# Designing a minibinder for a Negativicutes phosphoesterase

The target is a phosphoesterase from Negativicutes.

Target sequence: MIIGVMSDSHGDYQAIEKAVKKIGVVDLWLHAGDCCTDAEFLKTLTGIQTIAVAGNCDWPNPQAEVDEFIEADGLKLWLTHGHRYEVKLNTHLLVDSAKQQAVNIAIYGHTHILENRHYGDVLVLNPGSVARPYFGAPSFMKLRIEKQVVTVEVLFLP

Starting binder: QPEPSMLFVLVLIPGRSLTEEEQAALRREASRYARENGIDEAWVYLPDGRYWYYRDDEWELRRQ

This is the structural model for those sequences.
Amino acid sequence: MIIGVMSDSHGDYQAIEKAVKKIGVVDLWLHAGDCCTDAEFLKTLTGIQTIAVAGNCDWPNPQAEVDEFIEADGLKLWLTHGHRYEVKLNTHLLVDSAKQQAVNIAIYGHTHILENRHYGDVLVLNPGSVARPYFGAPSFMKLRIEKQVVTVEVLFLP
Amino acid sequence: QPEPSMLFVLVLIPGRSLTEEEQAALRREASRYARENGIDEAWVYLPDGRYWYYRDDEWELRRQ
Repeated sequence: MIIGVMSDSHGDYQAIEKAVKKIGVVDLWLHAGDCCTDAEFLKTLTGIQTIAVAGNCDWPNPQAEVDEFIEADGLKLWLTHGHRYEVKLNTHLLVDSAKQQAVNIAIYGHTHILENRHYGDVLVLNPGSVARPYFGAPSFMKLRIEKQVVTVEVLFLP
Repeated sequence: QPEPSMLFVLVLIPGRSLTEEEQAALRREASRYARENGIDEAWVYLPDGRYWYYRDDEWELRRQ
């Protein structure tokens, strides 16, 4: 299963279009919030199933849930924005919640900072911001999940 | 100039070591993909915390 992952696009539809062009073919899009309406654009642009979560910019009337769960080849993925877990301070609350929920992969946003790190049996991913990175170039991810092997490709825009 | 992509391969198979053949298959697939896509660096993480590192068409086993 090939999954495109982006976050924190903040209404930058040109950045979304560039990411879609660069990533190639995916089976599913995940959008980690800010804003879930950008995920609606992504779905319309690509015709690909898109799962999004509400970020802090989507309040008070989000068109998306705050958490989404995806299963791929026996792995449980948790998609959340992260703003409810103090992720700008550190990832401890997020990791503890991921372990309590027995997820294999936690995907979050909010910080605009790329992350790919293990915490024991939990893989923690942040695709960074496709539009407004805190450091470096705009970023997003392409996941491949097959036979419980996870391949993470980190991609950048100019 | 855009930054080159990075490739991380993670094996989430609980409860066993990978055979040398399985590790070699993961490395071959990762290096093939990296060459095809202009990726300069790749990591193949093993369940025991070690990893294979790829750069300059070579693999090196490293500790966690």

Every structure and binding outcome described here comes from computational prediction, not measurement.

## The binder's first strand and the loop after it

Would L7V disrupt binding to the target? Yes, predicted binding is severely disrupted, and the starting design remains the baseline. The binder's L7 lies in its first strand and rests against target T151 and E153. With valine there, the model cannot place the binder reliably. Valine is also hydrophobic but is shorter and branches next to the backbone, so this site may depend on leucine's reach and shape.

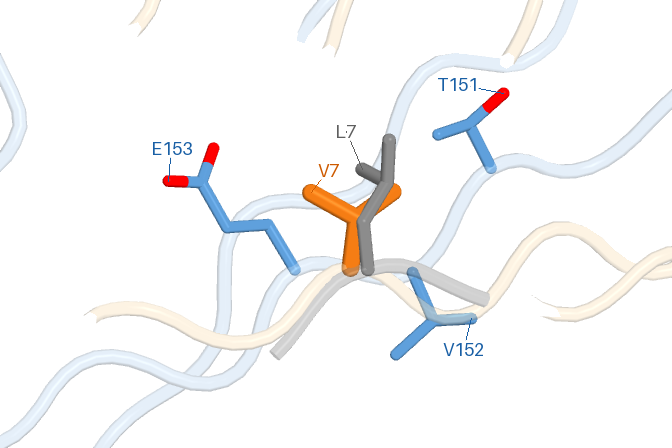
The L7V swap beside target T151, V152 and E153, with the old side chain in gray, the new one in orange and target residues in blue. Each close-up shows one of several predicted models, with close polar atoms joined by dashes; the text goes by what most predictions agree on, which may be fewer bonds.

Does the M6L candidate gain or lose affinity compared with the baseline? It gains predicted affinity and becomes the new baseline. In the same strand, leucine keeps methionine's backbone hydrogen bond to target V154 and its packing against F156, though it no longer packs against V154. Elsewhere, binder S5 gains a hydrogen bond to target E153, and binder L12 reaches target I105. The less flexible leucine may help seat the whole strand.

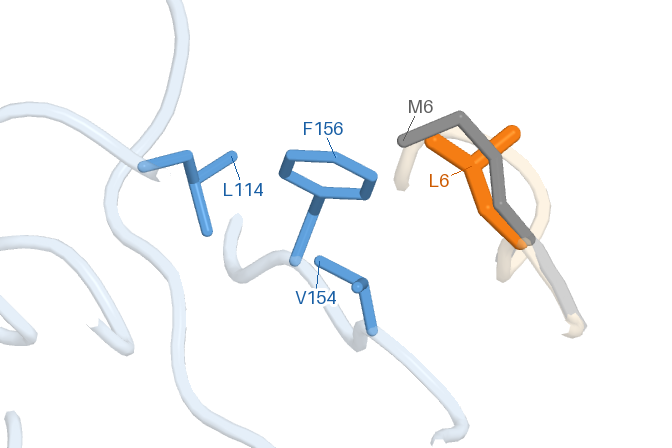
Binder swap M6L with target L114, V154 and F156.

Does binding survive L12M intact? Yes, it is predicted to improve, and the swap is kept. In the loop after the strand, methionine retains leucine's contacts with target L75 and V150 and its backbone hydrogen bond to Q148, while trading I105 for N104 and L123. Its long, flexible chain plausibly fits this largely hydrophobic patch better. Farther off, binder P2 meets target P158, and binder Y45 loses touch with target H118.

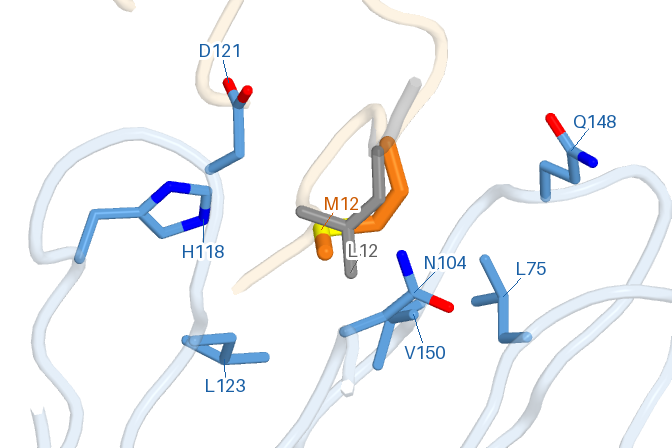
The L12M swap among target L75, N104, L123, Q148 and V150.

## The loops flanking the strand

Would S5I disrupt binding? Yes, the predicted loss is large, so serine stays. Binder S5 sits just ahead of the strand and hydrogen-bonds to target E153, whereas the isoleucine candidate yields no trustworthy complex. Isoleucine cannot make that side-chain bond, and its branched, greasy bulk probably suits these charged surroundings poorly.

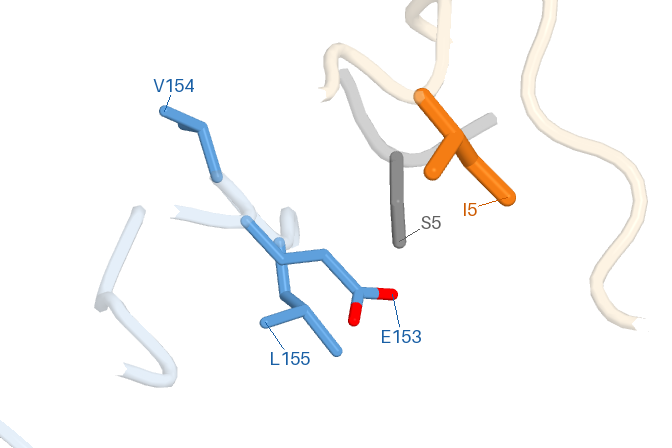
Binder swap S5I near target E153, V154 and L155.

Does S5D raise or lower affinity for the target? Neither; predicted affinity is conserved, and the baseline stands. Aspartate gives up serine's bond to target E153, but forms a salt bridge with K22, leans on L155 and hydrogen-bonds to the backbone of F156. It also puts a negative charge near E153, which may offset those gains.

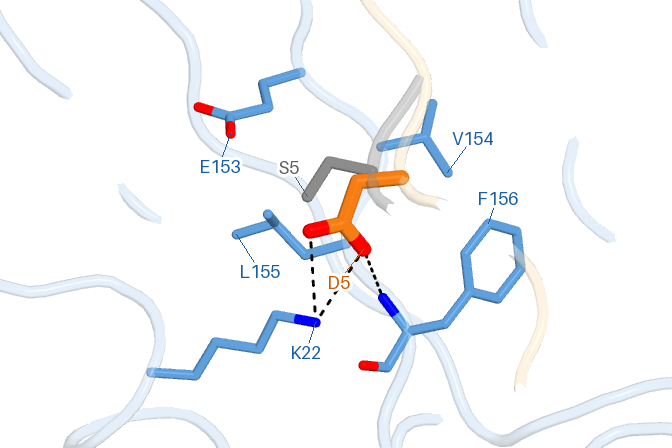
The S5D swap with target K22, E153, L155 and F156.

Does binding come through I13Q intact? Yes, and the model has it improving, which makes this the new baseline. The binder's loop residue I13 only grazes target K147 and Q148, while glutamine settles against Q148. A longer, unbranched side chain may simply reach this neighbor more easily.

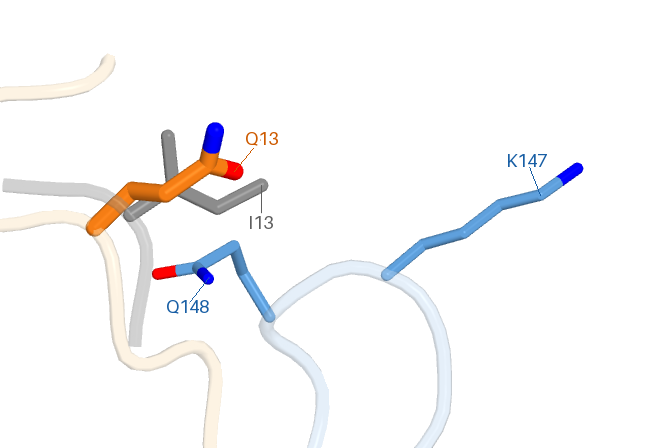
Binder swap I13Q beside target K147 and Q148.

## The strand and the N-terminal loop

Would L7N disrupt binding? Yes, modelled binding suffers badly, and the swap is dropped. Binder L7 covers target T151 and E153, and with asparagine no dependable arrangement emerges. Asparagine branches where leucine does but is smaller and polar. Together with the valine result, this suggests that the site needs both leucine's size and its hydrophobicity.

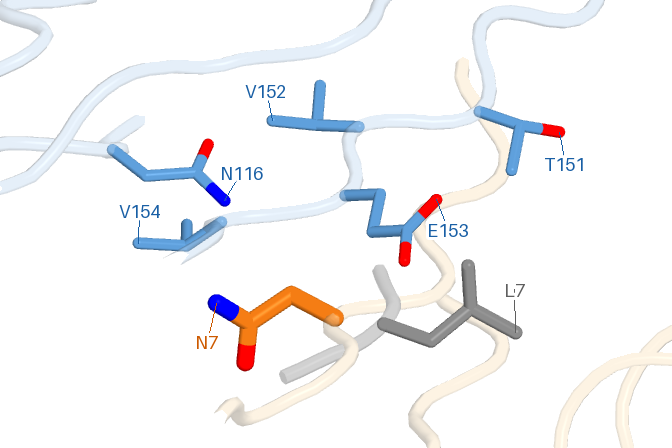
The L7N candidate laid onto the earlier design's pose, near target T151, V152 and E153.

Does the E3K candidate gain or lose affinity? Neither, by prediction, so the baseline keeps E3. Glutamate and lysine both lie against target F156 from the binder's N-terminal loop. Since reversing the charge matters so little, the contact probably uses the nonpolar stem of either side chain.

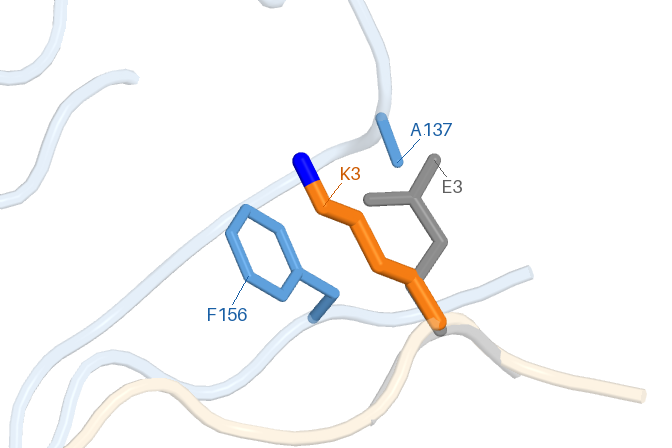
The E3K swap near target A137 and F156.

Does binding survive E3P, S5D and L10Y together? Yes, it is predicted to strengthen, and all three enter the baseline. Binder P3 keeps the contact with target F156, and P2 now also touches target L157. Binder D5 again exchanges its bond to target E153 for contacts with K22, L155 and the F156 backbone. In the strand, Y10 preserves leucine's packing on target H118 and L123 and its backbone bond to V150, adding contact with V152 and a hydrogen bond to N116. The larger ring may fill this site better, and proline may steady the loop, but no single swap can be credited.

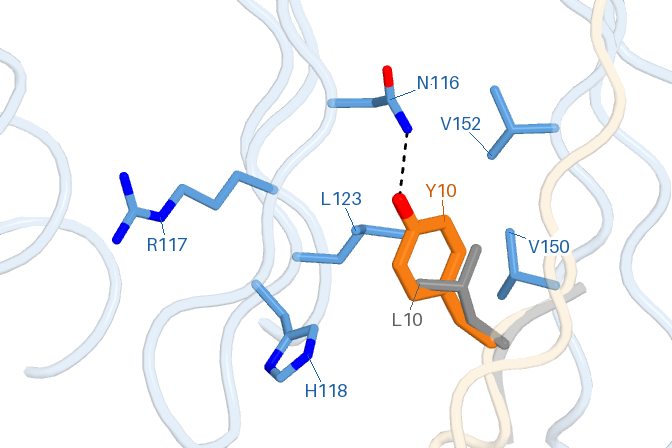
Binder swap L10Y among target N116, H118, L123, V150 and V152.

## Both binder strands and nearby loops

Would Y45F disrupt binding? No, predicted binding looks undisturbed, and Y45 stays. This residue in the binder's second strand has no lasting contact with the target by now, and neither does phenylalanine. The hydroxyl appears to contribute little.

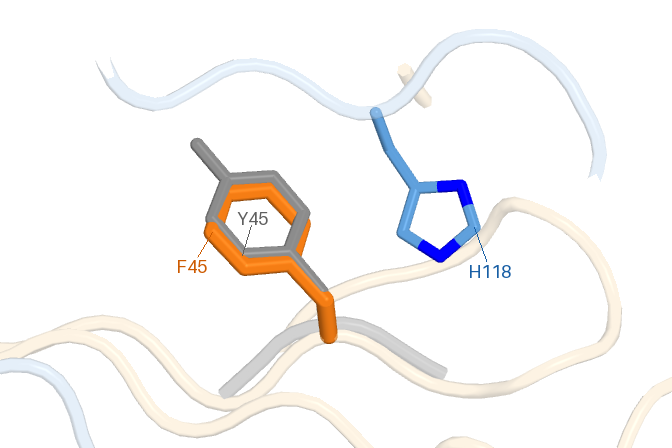
The Y45F swap, shown with target H118.

Does a candidate combining D5E, L7F and M12N gain or lose affinity? It loses a great deal of predicted affinity, and none of the swaps is kept. Binder E5 holds the salt bridge to target K22 but misses the bond to the F156 backbone. Binder F7 touches target T151 and E153, as leucine does. Binder N12 keeps target L75 and the backbone bond to Q148, but no longer packs against N104, L123, Q148 or V150. Smaller contacts shift elsewhere, including the loss of binder L6 against target F156. A short polar residue on the hydrophobic patch is a plausible cause, though the swaps cannot be separated.

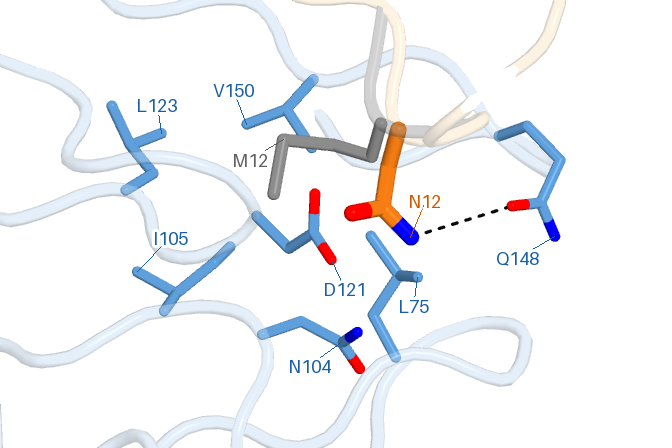
Binder swap M12N with target L75, N104, L123, Q148 and V150.

Does binding survive Y10F intact? Yes, it is intact in the model, and the baseline retains tyrosine. Phenylalanine loses the hydrogen bond to target N116 but packs against it, and it keeps H118, L123, V152 and the backbone bond to V150. The hydroxyl therefore seems dispensable when the ring is present.

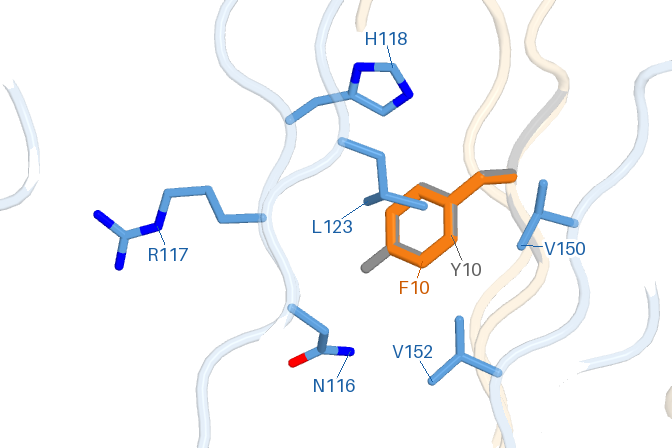
The Y10F swap among target N116, H118, L123 and V152.

## The ends of the binder chain

Would P3V disrupt binding? No, the prediction hardly changes, and proline remains. Valine keeps target F156 and adds A137, while binder P2 slips off target L157 and P158. The loop appears to trade one modest set of contacts for another.

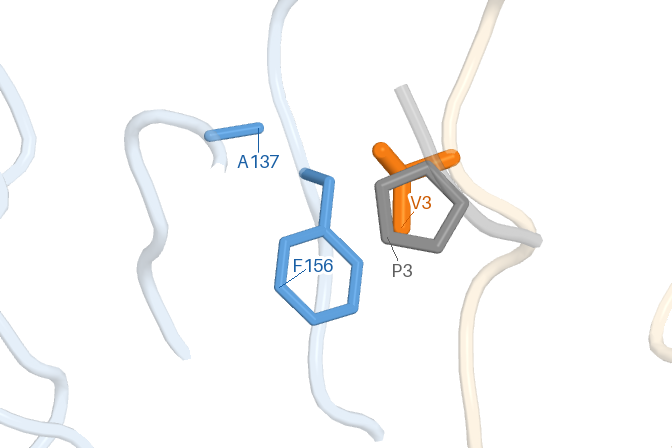
Binder swap P3V beside target A137 and F156.

Does Q64E raise or lower affinity? Neither; computed affinity holds, and the swap is not adopted. The binder's C-terminal residue makes no persistent target contact as glutamine or glutamate, so the added charge has no evident partner.

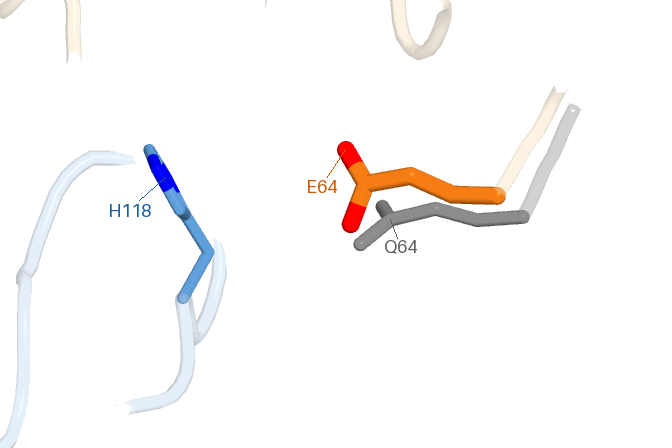
The Q64E swap, shown with target H118.

Does binding withstand P3F? Yes, it is expected to stay about level, leaving the baseline as it is. The ring spreads over target G136 and A137 as well as F156, and binder Y10 gains a bond to the backbone of target N116. However, binder P2 leaves target L157 and P158, and binder L6 leaves F156. These gains and losses may cancel.

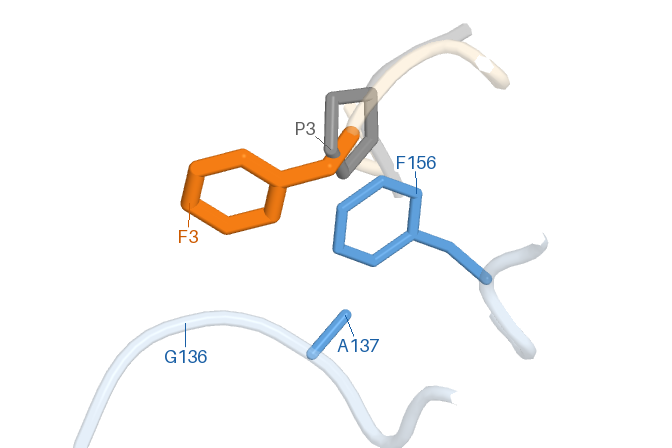
Binder swap P3F with target G136, A137 and F156.

## The helix, strand and surrounding loops

Would Y10F, M12Y and Y33L together disrupt binding? Yes, predicted binding is plainly weaker, so the baseline stands. Binder F10 keeps target H118 and L123 but loses N116 and V152. Binder Y12 reaches target D121 and lets go of L123 and V150. In the binder's helix, Y33 hydrogen-bonds to target E153 and packs against it, whereas leucine merely brushes R144 and T151. Binder L7 also loses target E153, and binder P14 loses target D121. Since Y10F alone is tolerated, suspicion falls on M12Y, Y33L or the combination.

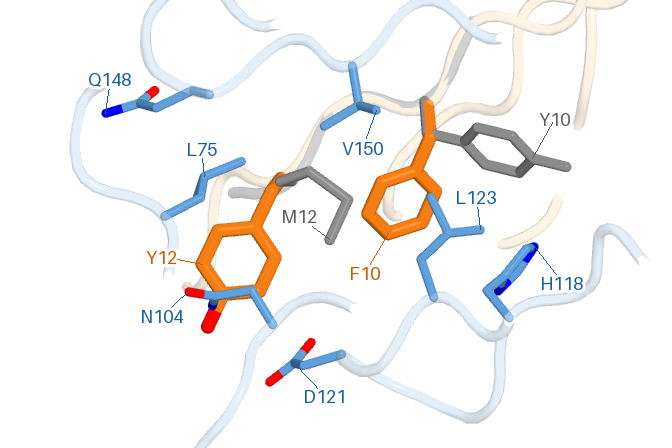
The M12Y and Y10F swaps near target L75, H118, D121, L123 and V150.

Does the D5S candidate gain or lose affinity? Neither; predicted affinity is conserved, and D5 stays. Serine gives up target K22, L155 and the F156 backbone and restores its hydrogen bond to E153, while binder P2, P3 and Y10 pick up minor contacts. As in the forward swap, the two small polar residues look interchangeable.

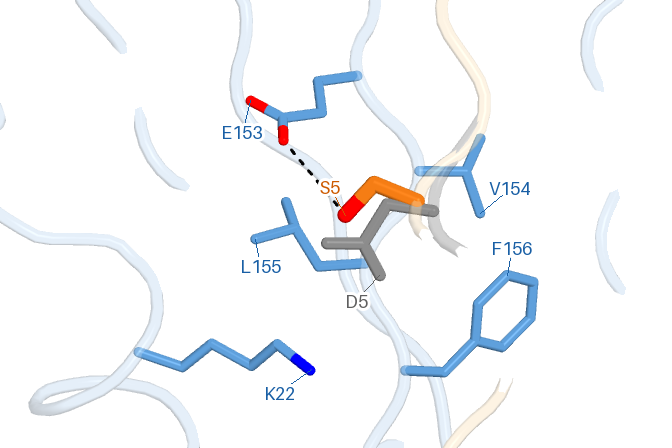
Binder swap D5S with target K22, E153, L155 and F156.

Does binding survive Q13M intact? Yes, it is predicted to be intact, with glutamine remaining in the baseline. Methionine lies against target Q148 just as glutamine does. Both are long and unbranched near the backbone, which suggests that shape matters more than polarity in glutamine's advantage over isoleucine.

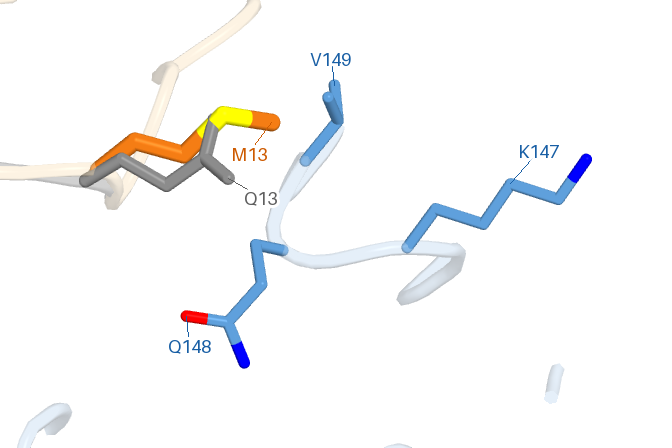
The Q13M swap beside target K147, Q148 and V149.

Would Q64F disrupt binding? No, modelled binding looks unaffected, and the baseline is unchanged. Like glutamine, phenylalanine at the binder's C-terminus finds no stable hold on the target, so its hydrophobic surface apparently goes unused.

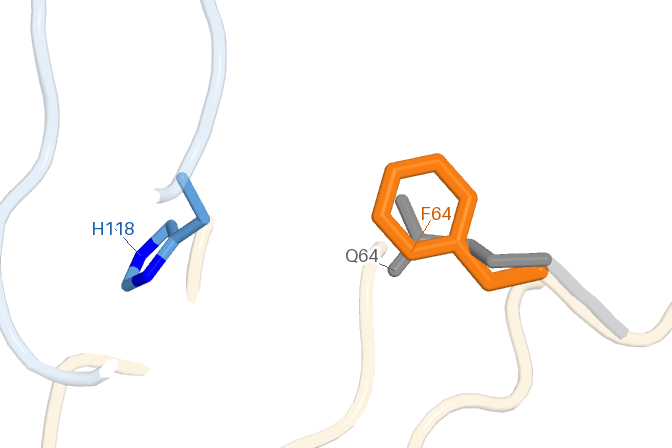
The Q64F swap, shown with target H118.

## What this target wants from a binder

The best design carries E3P, S5D, M6L, L10Y, L12M and I13Q. It is predicted to bind far better than the starting design, with a confidently modelled interface.

Final binder: QPPPDLLFVYVMQPGRSLTEEEQAALRREASRYARENGIDEAWVYLPDGRYWYYRDDEWELRRQ

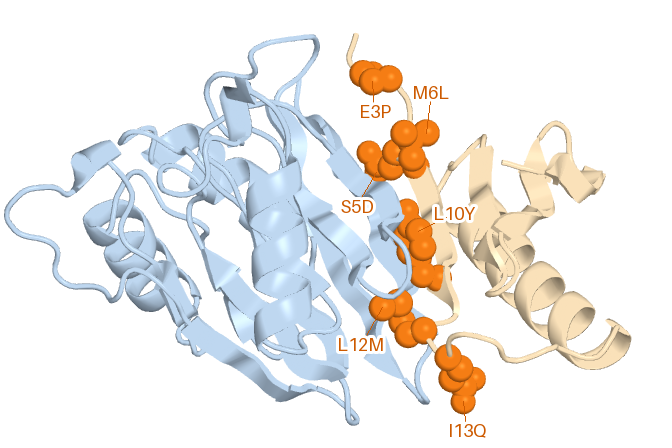
The whole final complex, with the target in pale blue, the binder in pale orange and the side chains that differ from the start as orange spheres.

The predictions favor a binder that pairs with the target's C-terminal strand, with binder positions 6, 8, 10 and 12 making backbone hydrogen bonds to target V154, V152, V150 and Q148. Along this stretch they favor leucine at 6 against target F156 and leucine at 7 over T151 and E153. The best design also keeps F8 against target N116 and V154, and has an aromatic ring at 10 against H118 and L123, where tyrosine and phenylalanine serve about equally.

In the binder's loops, the predictions favor methionine at 12 for the target's L75, L123 and V150 patch, glutamine or methionine at 13 beside Q148, and serine or aspartate at 5. Binder L26 on target V149, and Y33 and I39 on target E153, complete the interface, though none is tested alone. Binder position 3 accepts varied side chains, and the swaps at 45 and 64 make little difference.

The clearest things to avoid, by prediction, are valine or asparagine at binder position 7 and isoleucine at 5. Asparagine or tyrosine at 12, glutamate at 5, phenylalanine at 7 and leucine at 33 also warrant caution, although they appear only in combinations predicted to weaken binding.